# Editing a nanobody against the addiction module toxin RelE

The target was the addiction module toxin RelE from Actinomycetes.

Target sequence: MHIALRSVSLYAIEIEPEIQLWLESLSERDYVKVEALADLLAEQAETLGEPYSKHLGGKLRELRLSLPHRQVRITYWLAPGRRAVLLTVFPKTRRKETGQIERAHRAQAECESRHTAASNTYDRIWKD

Starting nanobody, numbered sequentially along the chain: EVQLVESGGGLVQAGGSLRLSCVASGIGASTNPMAWYRQPPGNERDWVATIRGSRLEYADSVKGRFTVSRDNAKNTLYLQMNSLEPEDTATYYCWDPPNLIWGQGTLVTVSS

Predicted structure:
Amino acid sequence: MHIALRSVSLYAIEIEPEIQLWLESLSERDYVKVEALADLLAEQAETLGEPYSKHLGGKLRELRLSLPHRQVRITYWLAPGRRAVLLTVFPKTRRKETGQIERAHRAQAECESRHTAASNTYDRIWKD
Amino acid sequence: EVQLVESGGGLVQAGGSLRLSCVASGIGASTNPMAWYRQPPGNERDWVATIRGSRLEYADSVKGRFTVSRDNAKNTLYLQMNSLEPEDTATYYCWDPPNLIWGQGTLVTVSS
Repeated sequence: MHIALRSVSLYAIEIEPEIQLWLESLSERDYVKVEALADLLAEQAETLGEPYSKHLGGKLRELRLSLPHRQVRITYWLAPGRRAVLLTVFPKTRRKETGQIERAHRAQAECESRHTAASNTYDRIWKD
Repeated sequence: EVQLVESGGGLVQAGGSLRLSCVASGIGASTNPMAWYRQPPGNERDWVATIRGSRLEYADSVKGRFTVSRDNAKNTLYLQMNSLEPEDTATYYCWDPPNLIWGQGTLVTVSS
């Protein structure tokens, strides 16, 4: 007897304006790398961990990405309604990025305060 | 590495004008695309304006009052701010998305 393998529920990926401007500035090669990491986040969500993701405290997390000339961090949080919201982006150039993490915490709190209004930026989760 | 340095901030009365500058320097420095953000006291950084090629975009709160421009020969981004209001009080930052570099910011204080 076979049990049909069900697909894992996908999270919708939402992006703040900082992320959108950054994505628009990328080469096609670099964009494809970011897109692949975002797709992985959408599929694994809360189970995504090292080496791709790290907790930053509270509800804040970061994606970890290597581009040809820099290490990049993309901060995010998992919002209600199976949404992953990408908040800020910065290069990892220091052992501690205290200012960037503080900025990201503020962005997460601001984003959460707006959440009570419905927002849909990604409608399709399953495609055949 | 690329550096961004903002200048032109200061104290100005409501209704006044200021022009901010952002000078980009270093290997690989460019002013395309570039953006202005501002951080009011105790608040998050808010997007103000973007220049990308010939496209100019503005936040609703500054449309008609602020103008972004650039001088490619000087690698300099400008923000002309007219009809300033107390609510425009903030630290203004320029951002270079391709290089992921922020400037240190320049403080603008608008008094009534």

Nothing here was measured experimentally; all structures and binding effects are computational predictions.

## Design 1: Asn99Tyr + Leu100Tyr

Both edits fell in the nanobody's CDR3. Asn99 made a backbone hydrogen bond to target Arg70, and Leu100 rested on a hydrophobic patch formed by target Trp22, Val72, Val89 and Pro91.

Predicted affinity decreased sharply, so the starting sequence remained the working design. The complex could not be modelled reliably. Two adjacent aromatic rings may have crowded the patch, but neither edit could be blamed individually.

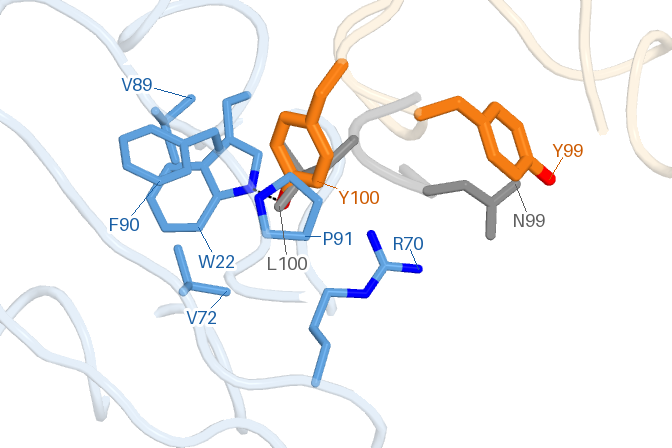
Asn99Tyr + Leu100Tyr near target Trp22, Arg70, Val72 and Val89, with old side chains gray, new ones orange and target residues blue. Here and below, any dashes link polar atoms that lie close in one sampled model; some don't hold up in repeat predictions, and the text doesn't count them.

## Design 2: Pro97Val

Pro97, also in CDR3, lay against Leu21 on a target helix.

Predicted affinity was essentially unchanged, and the edit was not kept. Valine touched target Leu21, Trp22 and Ser25, and nanobody Leu100 reached target Phe90, while nanobody Trp95 lost target Trp22. A small hydrophobic replacement seemed acceptable, but the extra contacts brought no net benefit.

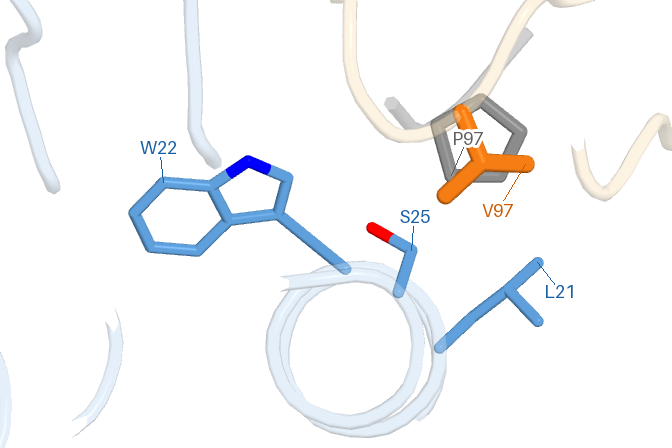
Pro97Val beside target Leu21, Trp22 and Ser25.

## Design 3: Leu100Ile

This edit swapped the leucine on the target's Trp22, Val72, Val89 and Pro91 patch for its isomer.

The result was a poorer predicted binder, with no dependable binding geometry, and it was dropped. Isoleucine matches leucine in size and hydrophobicity but branches closer to the backbone, so shape probably mattered here.

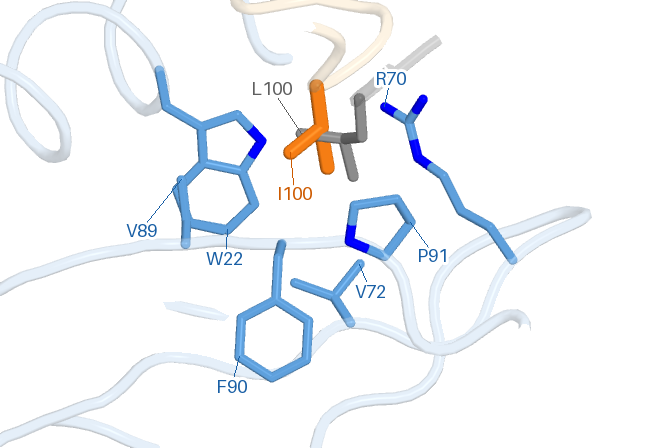
Leu100Ile with target Trp22, Val72, Val89 and Pro91.

## Design 4: Pro33Tyr + Leu100Val

Pro33 in CDR1 only grazed target Ser25, whereas Leu100 sat on the hydrophobic patch.

The pair underperformed the working design in silico and was discarded. Its placement on the target was uncertain. Valine branches like isoleucine and is shorter, which could account for the loss, though the tyrosine's part was unknown.

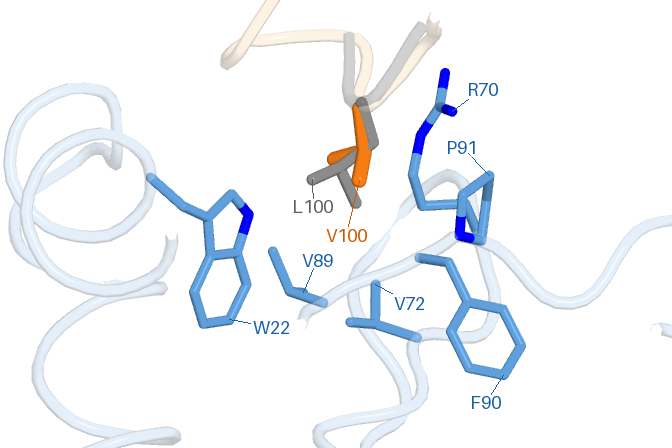
Leu100Val with target Trp22, Val72, Val89 and Pro91.

## Design 5: Pro97Leu + Leu100Ile

These edits replaced two hydrophobic CDR3 contacts, Pro97 on target Leu21 and Leu100 on the patch around target Val89.

This design was inferior by the score and was set aside without a trustworthy pose. Leu100Ile had already caused a predicted loss alone, so little could be learned about leucine at 97.

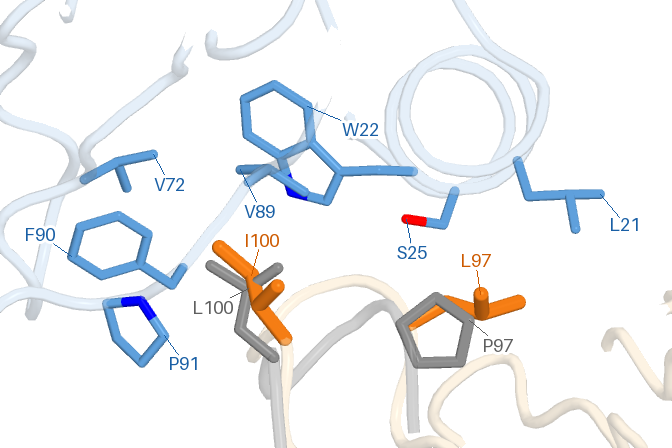
Pro97Leu + Leu100Ile near target Leu21, Trp22, Val89 and Pro91.

## Design 6: Arg52Tyr + Leu100Phe

Arg52 in CDR2 formed a salt bridge with target Glu24, and Leu100 covered the patch beside target Trp22.

A predicted loss followed, leaving the working design as it was. No convincing complex emerged. A rigid phenyl ring might have fitted the patch less well than leucine, but its effect could not be separated from that of the tyrosine.

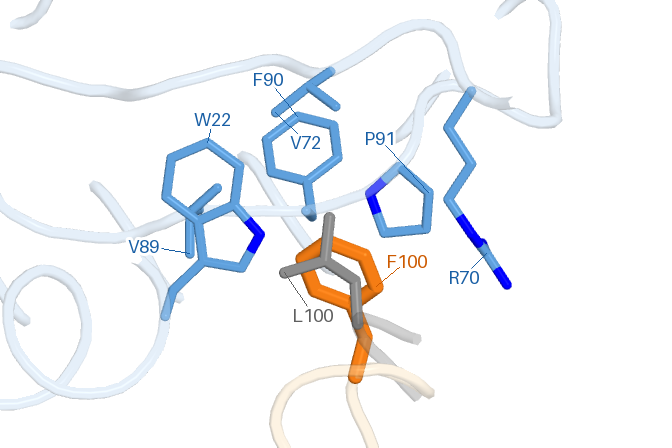
Leu100Phe with target Trp22, Val72, Val89 and Pro91.

## Design 7: Ala35Phe + Pro98Tyr

Ala35 in CDR1 brushed target Leu21, and Pro98 in CDR3 leaned on target Ser25.

Predicted affinity decreased steeply, and neither edit was retained. The binding geometry was unresolved. Both edits put large rings where compact residues had faced the target helix, so crowding at either site was plausible.

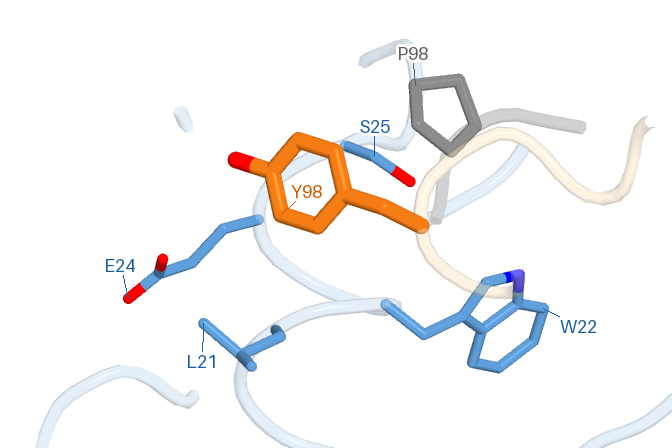
Pro98Tyr beside target Leu21, Trp22, Glu24 and Ser25.

## Design 8: Asn99Arg

Asn99's link to the target was a backbone hydrogen bond with Arg70, which lies on a strand.

This variant outperformed the starting sequence in silico and became the working design. The new arginine only skimmed target Arg70, while nanobody Leu100 gained contact with that residue and nanobody Trp95 lost target Trp22. The contacts did not explain the gain, particularly with two positive side chains now close together.

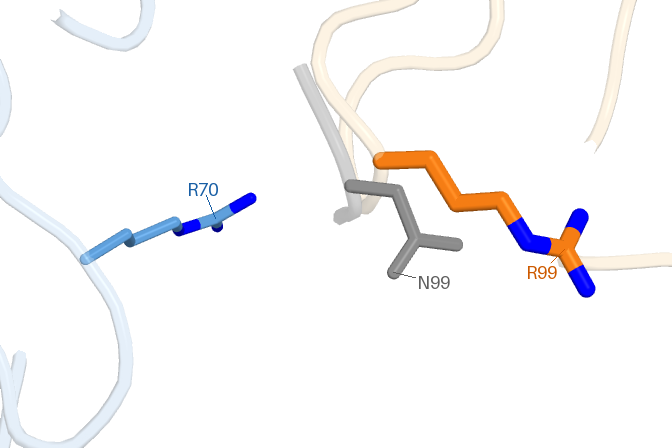
Asn99Arg next to target Arg70.

## Design 9: Pro97Phe + Arg99His

In the working design, Pro97 touched target Leu21 and Arg99 lay lightly against target Arg70.

The combination was a much poorer predicted binder and was rejected. It had no reliable pose. Phenylalanine may have been too large for a site that had accepted valine, though giving up the arginine could also have contributed.

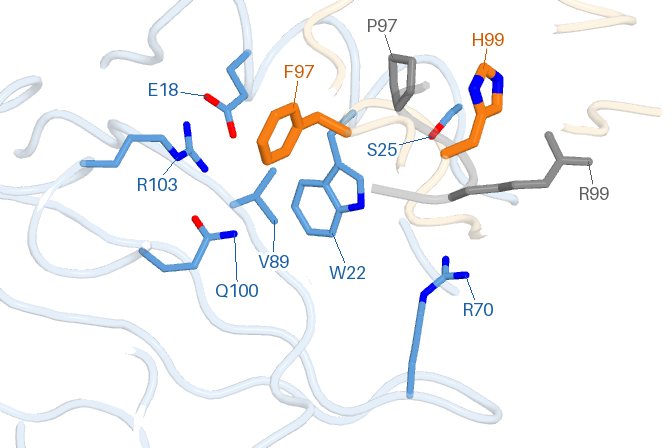
Pro97Phe + Arg99His near target Glu18, Trp22, Ser25 and Arg70.

## Design 10: Pro33Phe + Thr50Asn

By this point, Pro33 in CDR1 rested on target Ser25, and Thr50 in CDR2 on target Leu21.

Predicted affinity increased, and both edits were carried forward. Phe33 spread across target Leu21, Glu24 and Ser25, while Asn50 kept the contact with target Leu21. In the nanobody framework, Arg45 settled against target Arg103, and Asp46 came near the like-charged target Glu110. Broader coverage of the helix by the ring was a reasonable explanation, but this design could not divide the credit.

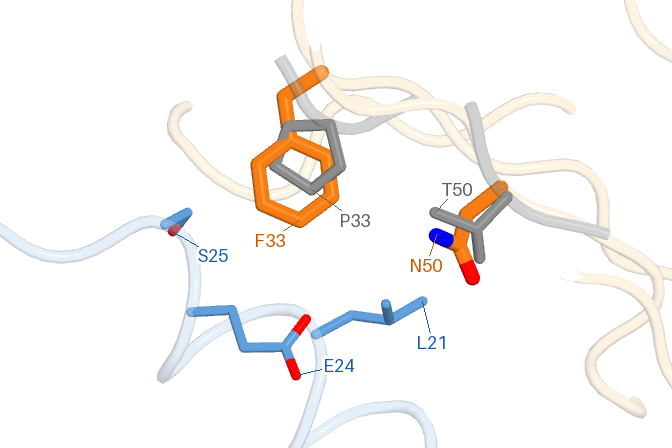
Pro33Phe + Thr50Asn against target Leu21, Glu24 and Ser25.

## Design 11: Pro98Ser

Pro98 now touched target Ser25 and made a backbone hydrogen bond to target Arg70.

The edit gave a predicted gain and joined the working design. Serine kept the hydrogen bond but gave up the contact with target Ser25. A small, less constrained residue may have let CDR3 settle more comfortably against the helix.

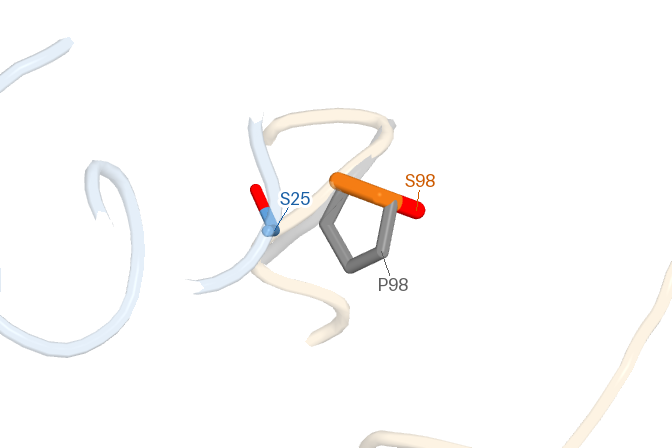
Pro98Ser beside target Ser25.

## Design 12: Ser98Leu

Ser98, held to target Arg70 by its backbone hydrogen bond, was replaced with a larger, nonpolar residue.

This design was far inferior by the score, so serine stayed. Leucine kept the bond and restored contact with target Ser25, but framework Tyr37 lost target Leu21 and framework Glu44 lost its backbone hydrogen bond to target Glu110. Bulk at 98 probably pushed other parts of the nanobody out of place, which would also fit the design containing Pro98Tyr.

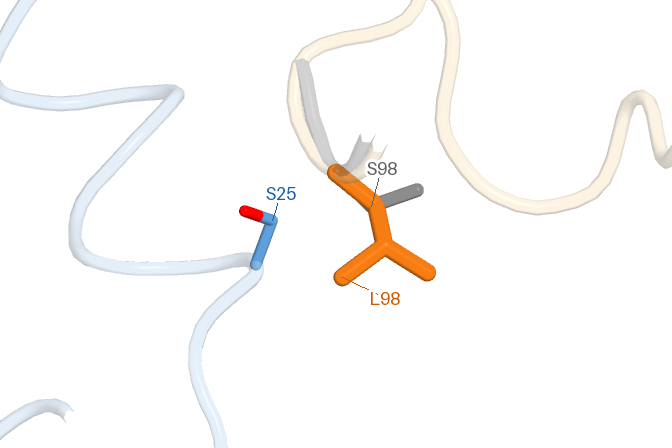
Ser98Leu beside target Ser25.

## Design 13: Arg52Asn

This CDR2 edit removed the charge with which Arg52 paired with target Glu24.

The variant was a better predicted binder and took over as the working design. Asn52 made only marginal contact with target Glu24. Elsewhere, nanobody Glu44 gained target Arg103, while nanobody Tyr37 and Trp95 lost contact with target Leu21 and Trp22, respectively. The salt bridge was evidently dispensable, perhaps because exposed ion pairs barely repay the cost of shedding water, but the contacts left the gain itself unexplained.

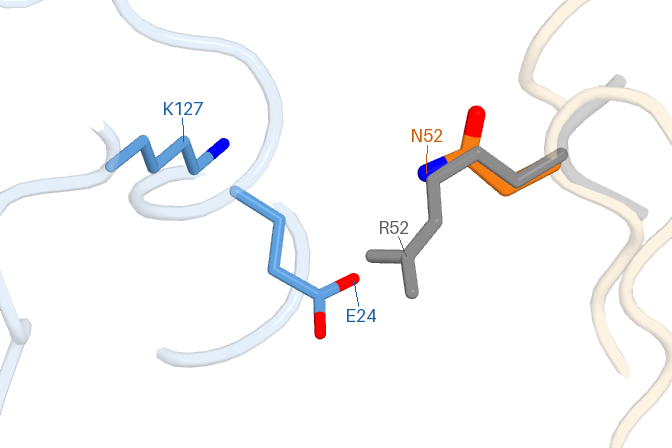
Arg52Asn with target Glu24 and Lys127.

## Design 14: Phe33Leu

The CDR1 ring of Phe33 spanned target Leu21, Glu24 and Ser25.

Leucine underperformed it in silico and was not adopted. The smaller side chain still touched target Glu24 and Ser25 but missed Leu21, and nanobody Glu44 lost target Arg103. This single edit suggested that the ring's reach to the hydrophobic leucine was useful.

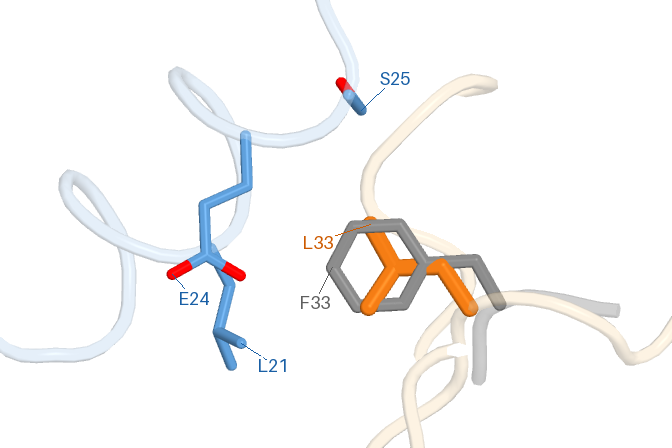
Phe33Leu against target Leu21, Glu24 and Ser25.

## Design 15: Arg55Lys

In the working design, Arg55 of CDR2 formed a salt bridge with target Glu24.

The two designs were about level by the score, and arginine was retained. Lysine made no consistent contact with the target, and nanobody Glu44 again lost target Arg103. As at position 52, pairing with target Glu24 appeared to be worth little.

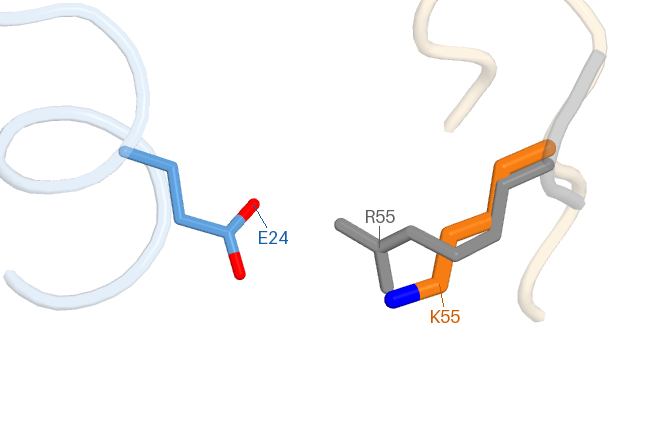
Arg55Lys near target Glu24.

## Design 16: Trp95Ile + Leu100Ile

Within CDR3, Trp95 lay across target Glu18, Leu21 and Val89, while Leu100 contacted target Trp22, Arg70, Val89, Phe90 and Pro91.

The predicted loss was large, and the working design stood. No credible pose was found. Isoleucine could hardly cover the same area as tryptophan, but Leu100Ile had been unfavorable alone, so the cost of removing Trp95 was not isolated.

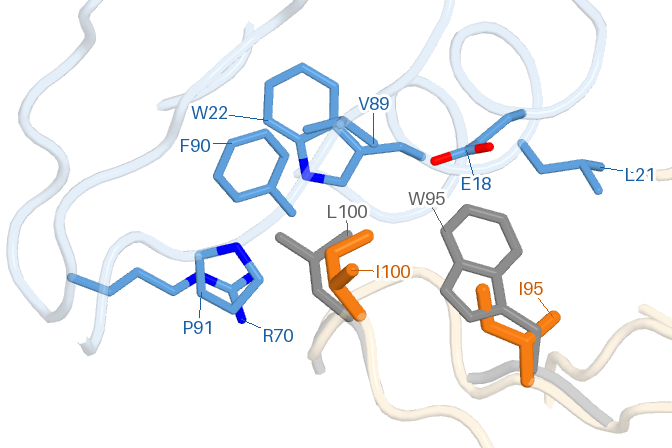
Trp95Ile + Leu100Ile laid onto the earlier design's pose, with target Glu18, Leu21, Trp22 and Val89.

## Design 17: Leu100Pro

Proline replaced the leucine nestled among target Trp22, Arg70, Val89, Phe90 and Pro91.

Predicted affinity hardly moved, and the edit was not carried forward. However, the nanobody adopted a different pose, with Pro100 against target His69. The tie therefore seemed to reflect another way of docking and did not show that proline suited the original patch.

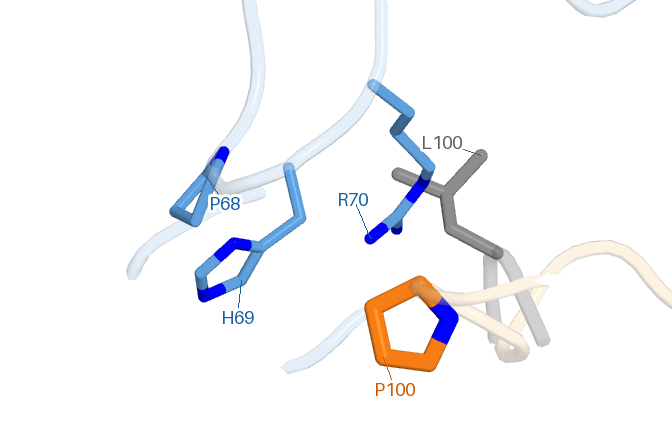
Leu100Pro with the old binder laid onto the new pose, near target Pro68, His69 and Arg70.

## Design 18: Arg99Tyr + Leu100Phe

Arg99 now made a backbone hydrogen bond to target Arg70, next to Leu100 on the hydrophobic patch.

This design fell far behind in silico and was discarded, with no well-defined complex. As in design 1, neighboring aromatic rings may have overfilled this part of the interface, although their separate effects were unknown.

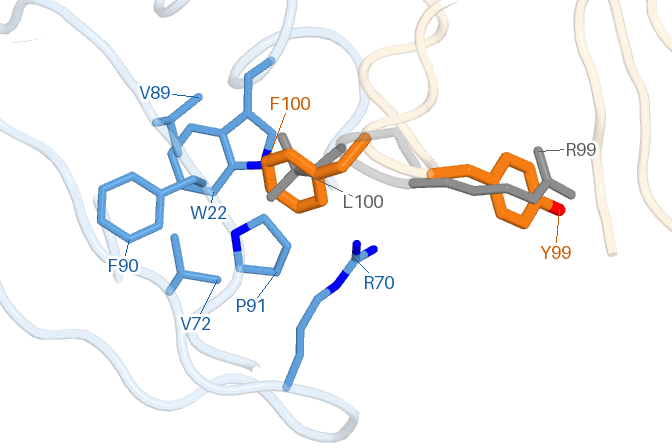
Arg99Tyr + Leu100Phe near target Trp22, Arg70, Val89 and Pro91.

## What the predictions favor for this target

The best overall was design 13, which carried Pro33Phe + Thr50Asn + Arg52Asn + Pro98Ser + Asn99Arg. It was a far better predicted binder than the start, and its interface was modelled with confidence.

Final nanobody: EVQLVESGGGLVQAGGSLRLSCVASGIGASTNFMAWYRQPPGNERDWVANINGSRLEYADSVKGRFTVSRDNAKNTLYLQMNSLEPEDTATYYCWDPSRLIWGQGTLVTVSS

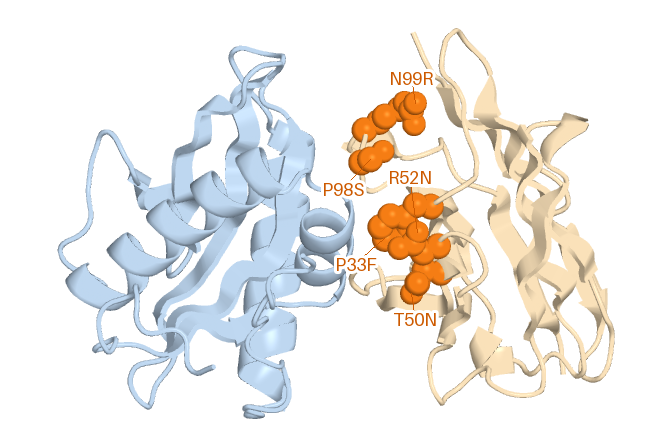
The whole final complex, with the target pale blue, the nanobody pale orange and side chains that differ from the start as orange spheres.

The predictions favored hydrophobic coverage of the target helix around Leu21 and Trp22 and of the strand residues Val89, Phe90 and Pro91. Nanobody Phe33, Trp95, Pro97 and Leu100 supplied most of it. Leucine was the only residue at 100 that gave a reliable model on that patch, and phenylalanine beat leucine at 33. Proline and valine served equally at 97, while Trp95 was never changed alone.

Near target Arg70, the favored residues were a small serine at nanobody position 98 and arginine at 99, both making backbone hydrogen bonds. In CDR2, neutral asparagine was preferred to arginine at 52, and Asn50 touched target Leu21, although its own value was not isolated. Salt bridges to target Glu24 appeared optional. Framework Tyr37, Glu44, Arg45 and Trp47 added contacts with the target's helices but were not varied.

The predictions argued against bulk at nanobody position 98 and isoleucine at 100. Every design that added an aromatic ring at 97 to 100 also gave a predicted loss, though each carried a second edit. Extra contacts alone were a poor guide, and the side chains that fared best appeared to fit without displacing the rest of the interface.